# Antibody Fv variants against a bacterial GIY-YIG nuclease family protein

The target is a GIY-YIG nuclease family protein from bacteria: MEGLYSVYMVRCSDGSLYTGYTVDVARRVASHNAGTGARYTRSRRPVSLAAEAAFPTRHEAMRAEALIKRLDRAEKLALTRLYGVDPDRFRAAVAALIA

The starting Fv, with each chain numbered sequentially: VH: QVQLVQSGAEVKKPGASVKVSCKGSGYDAALYLMHWVRQAPGQRLEWIGEILVKLPETKYNQKFKGRVTLTVDISASTAYMELSSLRSEDTAVYYCARGLLWVPPHIWGQGTLVTVSS VL: DVVMTQSPLSLPVTPGEPASISCRSSQSLITKNPYGGLNWYLQKPGQSPQLLIYGISLRYSGVPDRFSGSGSGTDFTLKISRVEAEDVGVYYCMQSFQTPYTFGQGTKVEIK

A model of the two together, with the target as the first chain:
């Protein structure tokens, strides 16, 4: 089932990762690059999409964001690499994280 | 930055039990897997089992099933491995190591030497 | 149980030269764990193991790009394009495709 709410990760110019949720990932990434997204990303532009997954509810996307933020950098990087190899496995991993 | 600190070395007689603790930070509701691995002197690493902290759910190497119990005290941020009916061949350094579904064990404790001798 | 067999077991190297370590499984590794893989660890003297490669070919964070992994089925390889002095230690392959997870015998890499 295709979801309405997405958790996403962007790679910042300094190599750091930023996690958020949104209903429109492309628009949110553009907002970050325009400097109107978040204080963290404003000084670390440009950003590029590293991973995304959609969920049916806002709660699921928000919970995914919160739990991904608690991972250390190496674990987040491994999660974005999983997305690069297989986006469906990425979504499944995030779904398992929030279950 | 996660660190795993294990309990100190143990000397045991055959037939006894040992319980090794592994204290870490960040034991929240995330889907962490705590693995236990041992290394006898001069030998290869040997996987004992894993516990999925959230549920919890355990998987054991059948070589140790019946003698090993893995547990987690989430409130104390501590995982435990108990090995019973000790034998001299159980002499080894015992490691805890944290992993995730998508990452094999990548944060390792310092190891706990368990010596089993008469 | 899947038996992992490494070769060579001892690998004297000259700094700056390439090195290659083979790992072979006793059966074809078909994923029962969709996140499982063939992983490589380095255990430096007196230290805990450290993860180098996971999922056959994915470098763990902070691991230099001189390390690479490859393989499929029963045959897997770790390559070091240019060995450095800090690369000495014992290298282990480990399969995490199915329980029990199993390690190879280790390959001791040392400067000749």
């Amino acid at each position: 089932m295709e979801g309405l709410y997405s958790v996403y990760m962007v790679r910042c110019s300094d190599g750091s990762l930023y996690t958020g949720y949104t209903v429109d990932v492309a628009r949110r990434v553009a907002s970050h690059n325009a400097g109107t997204g978040a204080r963290y990303t404003r000084s670390r532009r440009p950003v590029s999409l590293a991973a995304e997954a959609a969920f049916p509810t806002r709660h699921e996307a928000m919970r995914a964001e919160a739990l991904i933020k608690r991972l250390d950098r190496a674990e987040k990087l491994a999660l974005t690499r999983l997305y690069g190899v297989d986006p469906d496995r990425f979504r499944a991993a995030v779904a398992a994280l929030i279950a | 930055q996660v660190q795993l600190v294990q309990s100190g070395a143990e000397v045991k007689k055959p037939g006894a039990s040992v319980k090794v603790s592994c204290k870490g930070s960040g034991y929240d509701a995330a889907l962490y897997l705590m693995h236990w691995v041992r290394q006898a002197p001069g030998q290869r690493l040997e996987w004992i089992g894993e516990i999925l902290v959230k549920l919890p759910e355990t998987k054991y190497n059948q070589k140790f099933k019946g003698r090993v119990t893995l547990t987690v005290d989430i409130s104390a941020s501590t995982a435990y491995m108990e090995l019973s009916s000790l034998r001299s061949e159980d002499t080894a350094v015992y490691y805890c190591a944290r992993g995730l579904l998508w990452v094999p064990p990548h944060i390792w404790g310092q190891g706990t030497l368990v010596t089993v001798s008469s | 149980d899947v038996v992992m067999t490494q070769s060579p077991l001892s690998l004297p190297v000259t700094p700056g030269e390439p090195a290659s370590i083979s790992c072979r499984s006793s059966q074809s590794l078909i994923t029962k764990n969709p996140y499982g893989g063939l992983n490589w660890y380095l255990q430096k003297p007196g230290q805990s193991p450290q993860l180098l490669i996971y999922g056959i070919s994915l470098r763990y964070s902070g691991v230099p790009d001189r390390f690479s992994g490859s393989g499929s089925g029963t045959d897997f390889t770790l390559k070091i394009s240019r060995v450095e002095a800090e690369d000495v230690g014992v290298y282990y392959c480990m399969q995490s495709f199915q329980t029990p997870y199993t390690f190879g015998q280790g390959t001791k890499v040392e400067i000749k």

Every structure and binding outcome described here is a computational prediction, and none is a measurement.

## The heavy-chain CDR3 tryptophan

The first variant carries heavy-chain Trp102Phe. In the starting design, which serves as the reference, the tryptophan lies against target Leu71, Ala78, Leu79 and Ala93 and hydrogen-bonds to the backbone of target Glu75. The variant is predicted to be a far weaker hit than the reference. It has no reliable bound pose, but phenylalanine plausibly costs both hydrophobic surface and the hydrogen bond.

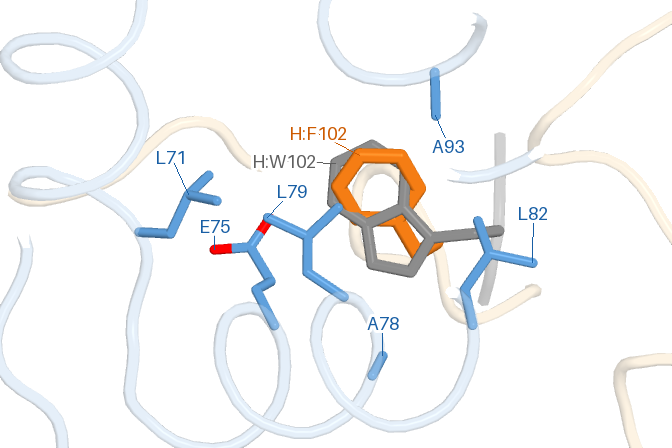
Heavy-chain Trp102Phe, with the old side chain gray, the new one orange, and target residues including Leu71, Glu75 and Leu79 blue. The close-ups each come from a single predicted structure, whose polar contacts are dashed; the text counts only contacts that most of the models share.

Heavy-chain Trp102Ile puts a branched aliphatic side chain among the same target residues. The result is modelled as a far looser binder than the reference. Its placement is uncertain, though isoleucine is probably too small to span the site and has no side-chain donor.

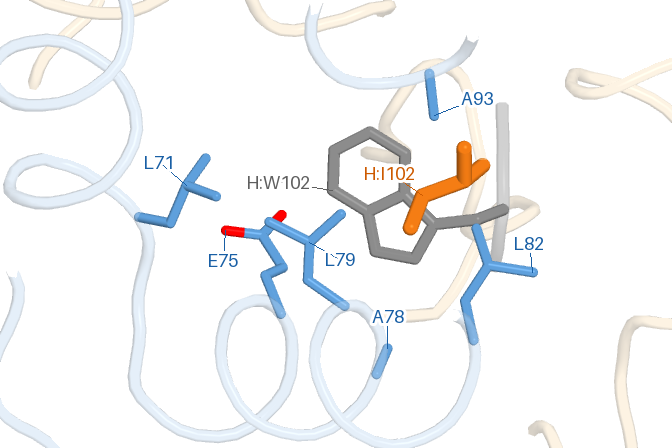
Heavy-chain Trp102Ile among target Leu71, Glu75, Ala78, Leu79, Leu82 and Ala93.

Heavy-chain Trp102Tyr exchanges the indole for another aromatic group able to donate a hydrogen bond. This variant should bind far less tightly than the reference, so Trp102 stays. No dependable pose emerges, but the series suggests that the site favors the particular size and geometry of the indole.

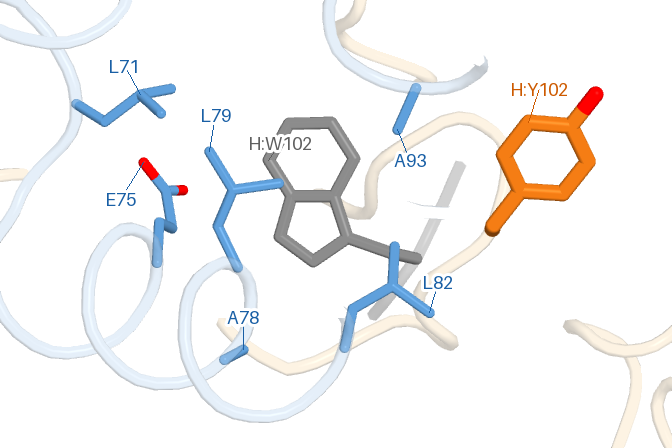
Heavy-chain Trp102Tyr laid onto the reference pose, near target Leu71, Glu75, Ala78 and Leu79.

## The CDR1 loops and their neighbors

Heavy-chain Tyr32Arg replaces a ring that rests on target Leu71 and Glu75. With this substitution, affinity will probably decrease. The new contacts cannot be assigned, but a charge complementary to that glutamate seems not to make up for the ring's packing.

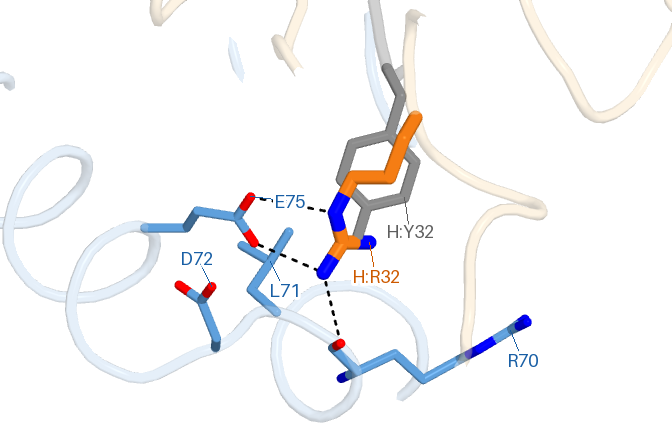
Heavy-chain Tyr32Arg beside target Arg70, Leu71, Asp72 and Glu75.

Light-chain Pro34Glu alters a residue whose backbone hydrogen-bonds to target Arg89. The prediction is a weaker hit than the reference. Glutamate might seem suited to a nearby arginine, and without a trustworthy pose the loss remains unexplained.

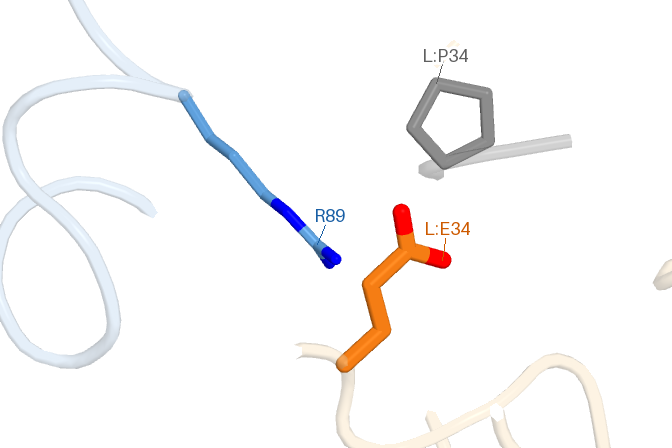
Light-chain Pro34Glu laid onto the reference pose, beside target Arg89.

Heavy-chain Leu31Phe enlarges a side chain that contacts target Leu97. The resulting Fv is expected to be a looser binder than the reference. Its pose is unresolved, although a rigid ring may fit this hydrophobic spot less easily than leucine.

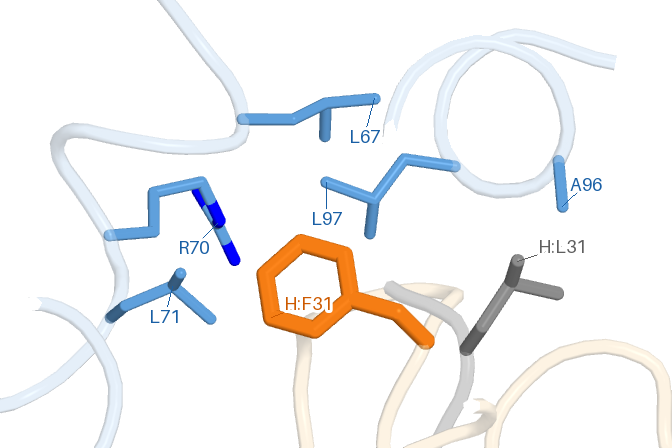
Heavy-chain Leu31Phe with target Leu67, Arg70, Leu71, Ala96 and Leu97.

Heavy-chain Trp102Phe + light-chain Tyr35Thr changes the tryptophan again, along with a tyrosine that lies against target Leu82 and Ala93 and hydrogen-bonds to the latter's backbone. This variant should bind far less tightly than the reference, which is still the starting design. Neither new residue can be placed reliably. Trp102Phe alone gives a large predicted loss, so the effect of Tyr35Thr is unknown.

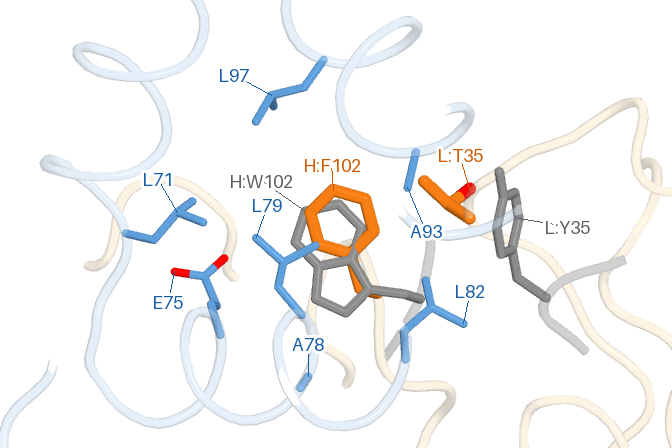
Heavy-chain Trp102Phe + light-chain Tyr35Thr near target Leu71, Glu75, Leu82, Ala93 and Leu97.

## Around target Ala78 and Arg81

Light-chain Pro34Gly + Leu58Tyr changes the proline whose backbone bonds to target Arg89 and a CDR2 leucine with no persistent target contact. Affinity will probably increase greatly, and this variant becomes the reference.

Tyr58 settles against target Arg81 and Val85, while Gly34 only grazes that valine. Light-chain Asn33 gains packing and a hydrogen bond with target Asp86, and light-chain Tyr54 gains a hydrogen bond to target Arg81. The backbone bond to target Arg89 goes, as does the packing of heavy-chain Trp102 on target Ala93 and light-chain Ser61 on target Ala74. The ring may cover more of the helix while glycine lets its loop adjust, but neither substitution can be credited alone.

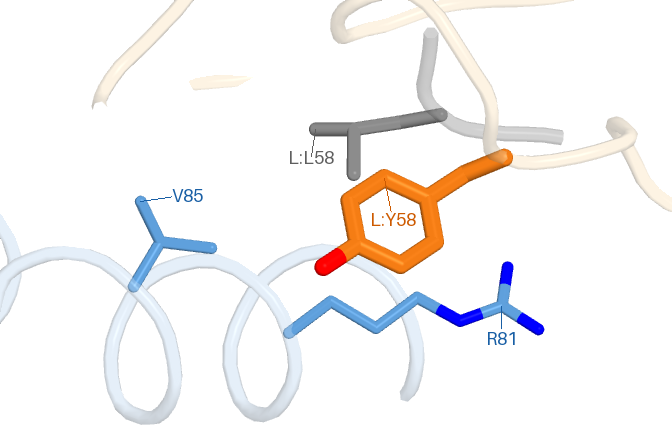
Light-chain Leu58Tyr beside target Arg81 and Val85.

Heavy-chain Val103Leu lengthens a CDR3 side chain that only just reaches target Ala78. The variant is computed to be a stronger hit than the reference and takes its place. Leucine lies against both target Glu75 and Ala78, so the extra reach probably fills a gap along the helix.

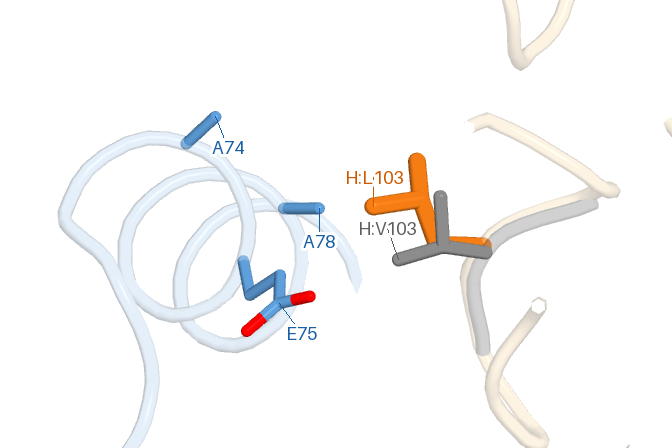
Heavy-chain Val103Leu beside target Ala74, Glu75 and Ala78.

Light-chain Tyr54Met replaces a framework residue that covers target Ala78 and hydrogen-bonds to target Arg81. The result is predicted to be a far looser binder than the reference. Methionine keeps the alanine contact but loses the hydrogen bond, and heavy-chain His106 stops packing against target Glu75. Light-chain Tyr35 and Tyr58 pick up target Val85 and Ala78, respectively, which apparently cannot offset the missing ring and hydroxyl.

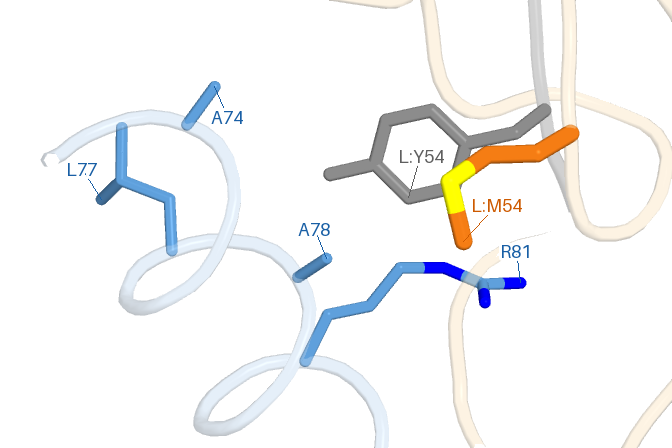
Light-chain Tyr54Met with target Ala74, Leu77, Ala78 and Arg81.

## Heavy-chain CDR2

Heavy-chain Pro56Arg changes a position with no lasting contact with the target. This variant should bind more tightly than the reference, and the substitution is carried forward. Arginine makes no lasting contact either, and heavy-chain Lys54 loses its hydrogen bond to the backbone of target Ala99. The contacts do not explain the gain.

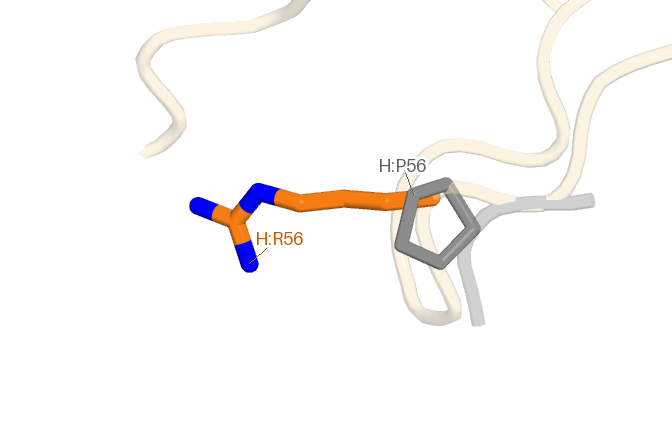
Heavy-chain Pro56Arg, with no target residue close enough to be drawn.

## Along target Arg70 to Arg89

Heavy-chain Leu103Tyr + light-chain Tyr54His changes the leucine on target Glu75 and Ala78 and the tyrosine on target Ala78 and Arg81. With this pair, affinity will probably fall. Tyr103 holds only the alanine, and His54 merely brushes its former partners, with no hydrogen bond. Light-chain Tyr60 leaves target Ala74, while heavy-chain Leu55 reaches target Ala99. A poorer fit along the helix is the likely cause, and either substitution could be responsible.

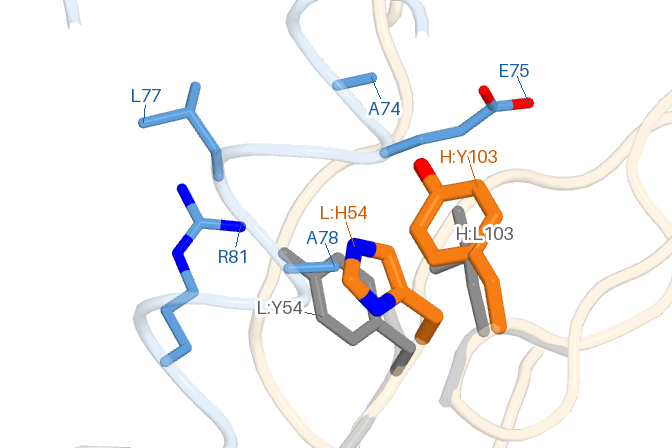
Heavy-chain Leu103Tyr + light-chain Tyr54His near target Ala74, Glu75, Ala78 and Arg81.

Heavy-chain Asp28Glu + light-chain Tyr58Asp alters an aspartate salt-bridged to target Arg70 and the ring resting on target Arg81. This Fv is modelled as a weaker hit than the reference. Glu28 loses the bridge and scarcely meets its arginine, whereas Asp58 keeps the packing on target Arg81 and adds a salt bridge. Heavy-chain Trp102 loses target Ala93, a contact the reference has by now regained. The broken bridge may outweigh the new one, but the substitutions are not separated.

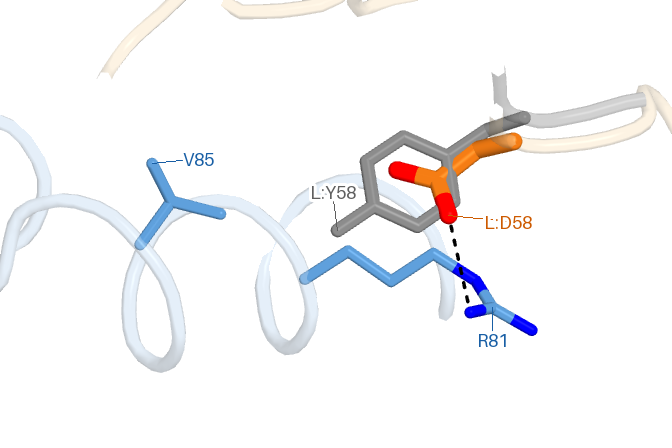
Light-chain Tyr58Asp beside target Arg81 and Val85.

Heavy-chain Tyr32Glu replaces a tyrosine that now both packs against and hydrogen-bonds to target Glu75. The expected result is a far looser binder than the reference. No credible pose is available. As with arginine the ring is gone, and repulsion between the glutamates may add to the cost.

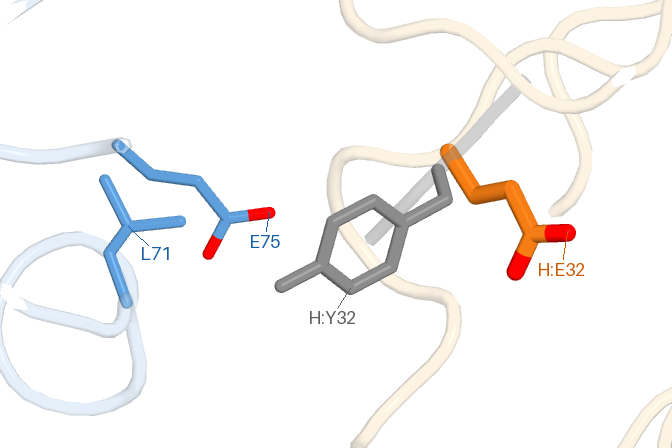
Heavy-chain Tyr32Glu beside target Leu71 and Glu75.

Light-chain Tyr58Glu puts an acid in place of the ring on target Arg81. This variant should bind about as well as the reference, which is retained. Glutamate lies along the arginine and forms a salt bridge with it, and heavy-chain Lys54 recovers its bond to the backbone of target Ala99. Charge pairing appears to be a roughly even trade for aromatic packing.

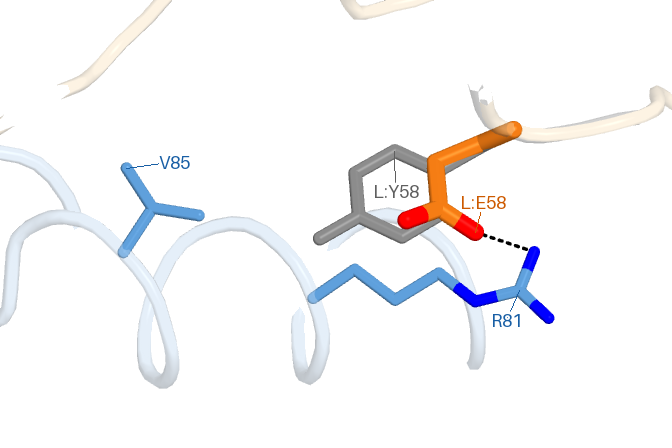
Light-chain Tyr58Glu beside target Arg81 and Val85.

Light-chain Tyr35Trp + Tyr58Glu repeats that exchange and enlarges a ring that now rests on target Leu82 and Arg89. Affinity will probably stay about the same, and neither substitution is kept. Trp35 has the same partners as tyrosine, while the salt bridge to target Arg81 and the bond to target Ala99 recur. The larger ring seems to find no useful extra surface.

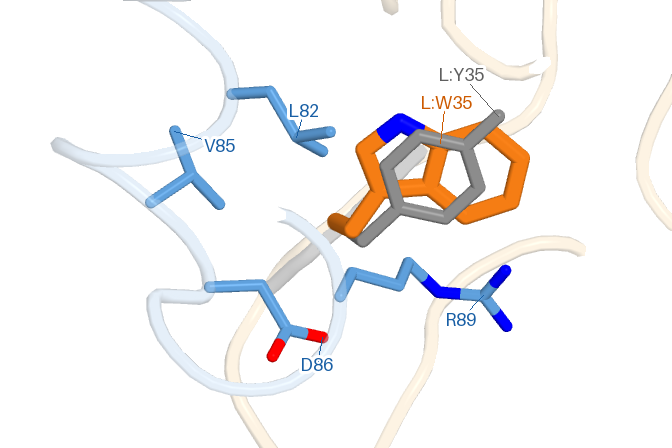
Light-chain Tyr35Trp with target Leu82, Val85, Asp86 and Arg89.

## The base and flank of heavy-chain CDR3

Heavy-chain Arg98Ala truncates a side chain salt-bridged to target Asp72 and Glu75. The variant is predicted to be a comparable hit to the reference, and Arg98 stays. Alanine has no stable target contact and heavy-chain Trp102 loses target Ala93, while heavy-chain Lys54 again bonds to the backbone of target Ala99. The bridges may contribute little overall, perhaps because pairing charges requires stripping water from them.

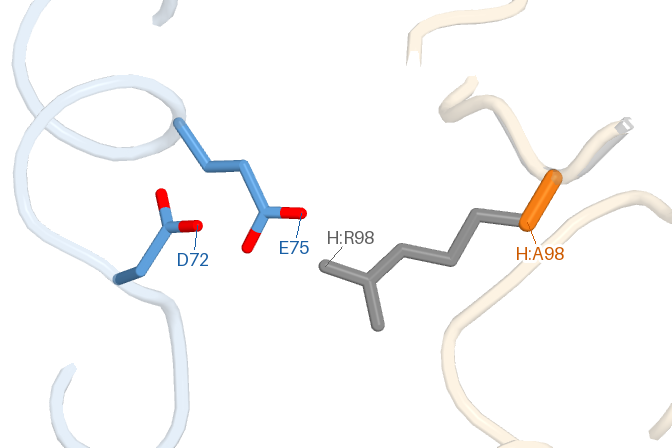
Heavy-chain Arg98Ala beside target Asp72 and Glu75.

Heavy-chain Leu101Val shortens a residue that skims target Ala93 and Ala96. The result is modelled as about as tight a binder as the reference and is not adopted. Valine sits against target Ala93, a change apparently too small to matter.

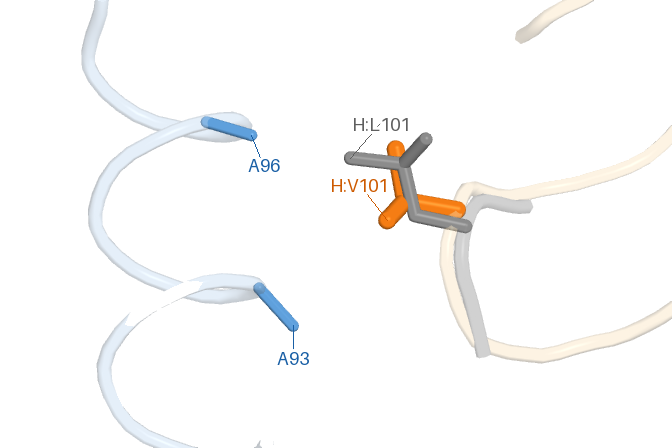
Heavy-chain Leu101Val beside target Ala93 and Ala96.

## The interface as a whole

The best design combines heavy-chain Pro56Arg + Val103Leu with light-chain Pro34Gly + Leu58Tyr. Its interface is modelled with confidence, and it is predicted to bind far better than the start.

Its sequence: VH: QVQLVQSGAEVKKPGASVKVSCKGSGYDAALYLMHWVRQAPGQRLEWIGEILVKLRETKYNQKFKGRVTLTVDISASTAYMELSSLRSEDTAVYYCARGLLWLPPHIWGQGTLVTVSS VL: DVVMTQSPLSLPVTPGEPASISCRSSQSLITKNGYGGLNWYLQKPGQSPQLLIYGISYRYSGVPDRFSGSGSGTDFTLKISRVEAEDVGVYYCMQSFQTPYTFGQGTKVEIK

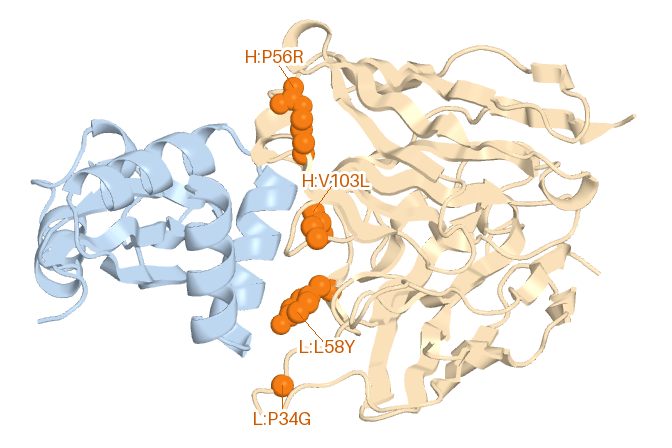
The whole final complex, with the target pale blue, the binder pale orange and the side chains that differ from the start as orange spheres.

The predictions favor a hydrophobic center built on heavy-chain Trp102, which covers target Leu71, Ala78, Leu79, Ala93 and Leu97 and bonds to the backbone of target Glu75. Around it, they prefer leucine to valine at heavy-chain 103 and leucine to phenylalanine at heavy-chain 31. Tyrosines that both pack and hydrogen-bond are favored at heavy-chain 32, facing target Glu75, and at light-chain 54, facing target Ala78 and Arg81.

At the edges, light-chain Gly34 and Tyr58 are favored as a pair, and heavy-chain Arg56 helps for no evident reason. The models tolerate glutamate at light-chain 58, alone or with tryptophan at light-chain 35, as well as alanine at heavy-chain 98 or valine at heavy-chain 101. Keeping heavy-chain Asp28 opposite target Arg70 is prudent, though the evidence comes from a double substitution.

Above all, the predictions argue against a smaller side chain at heavy-chain 102, a charge of either sign at heavy-chain 32, glutamate at light-chain 34, and giving up the tyrosine at light-chain 54.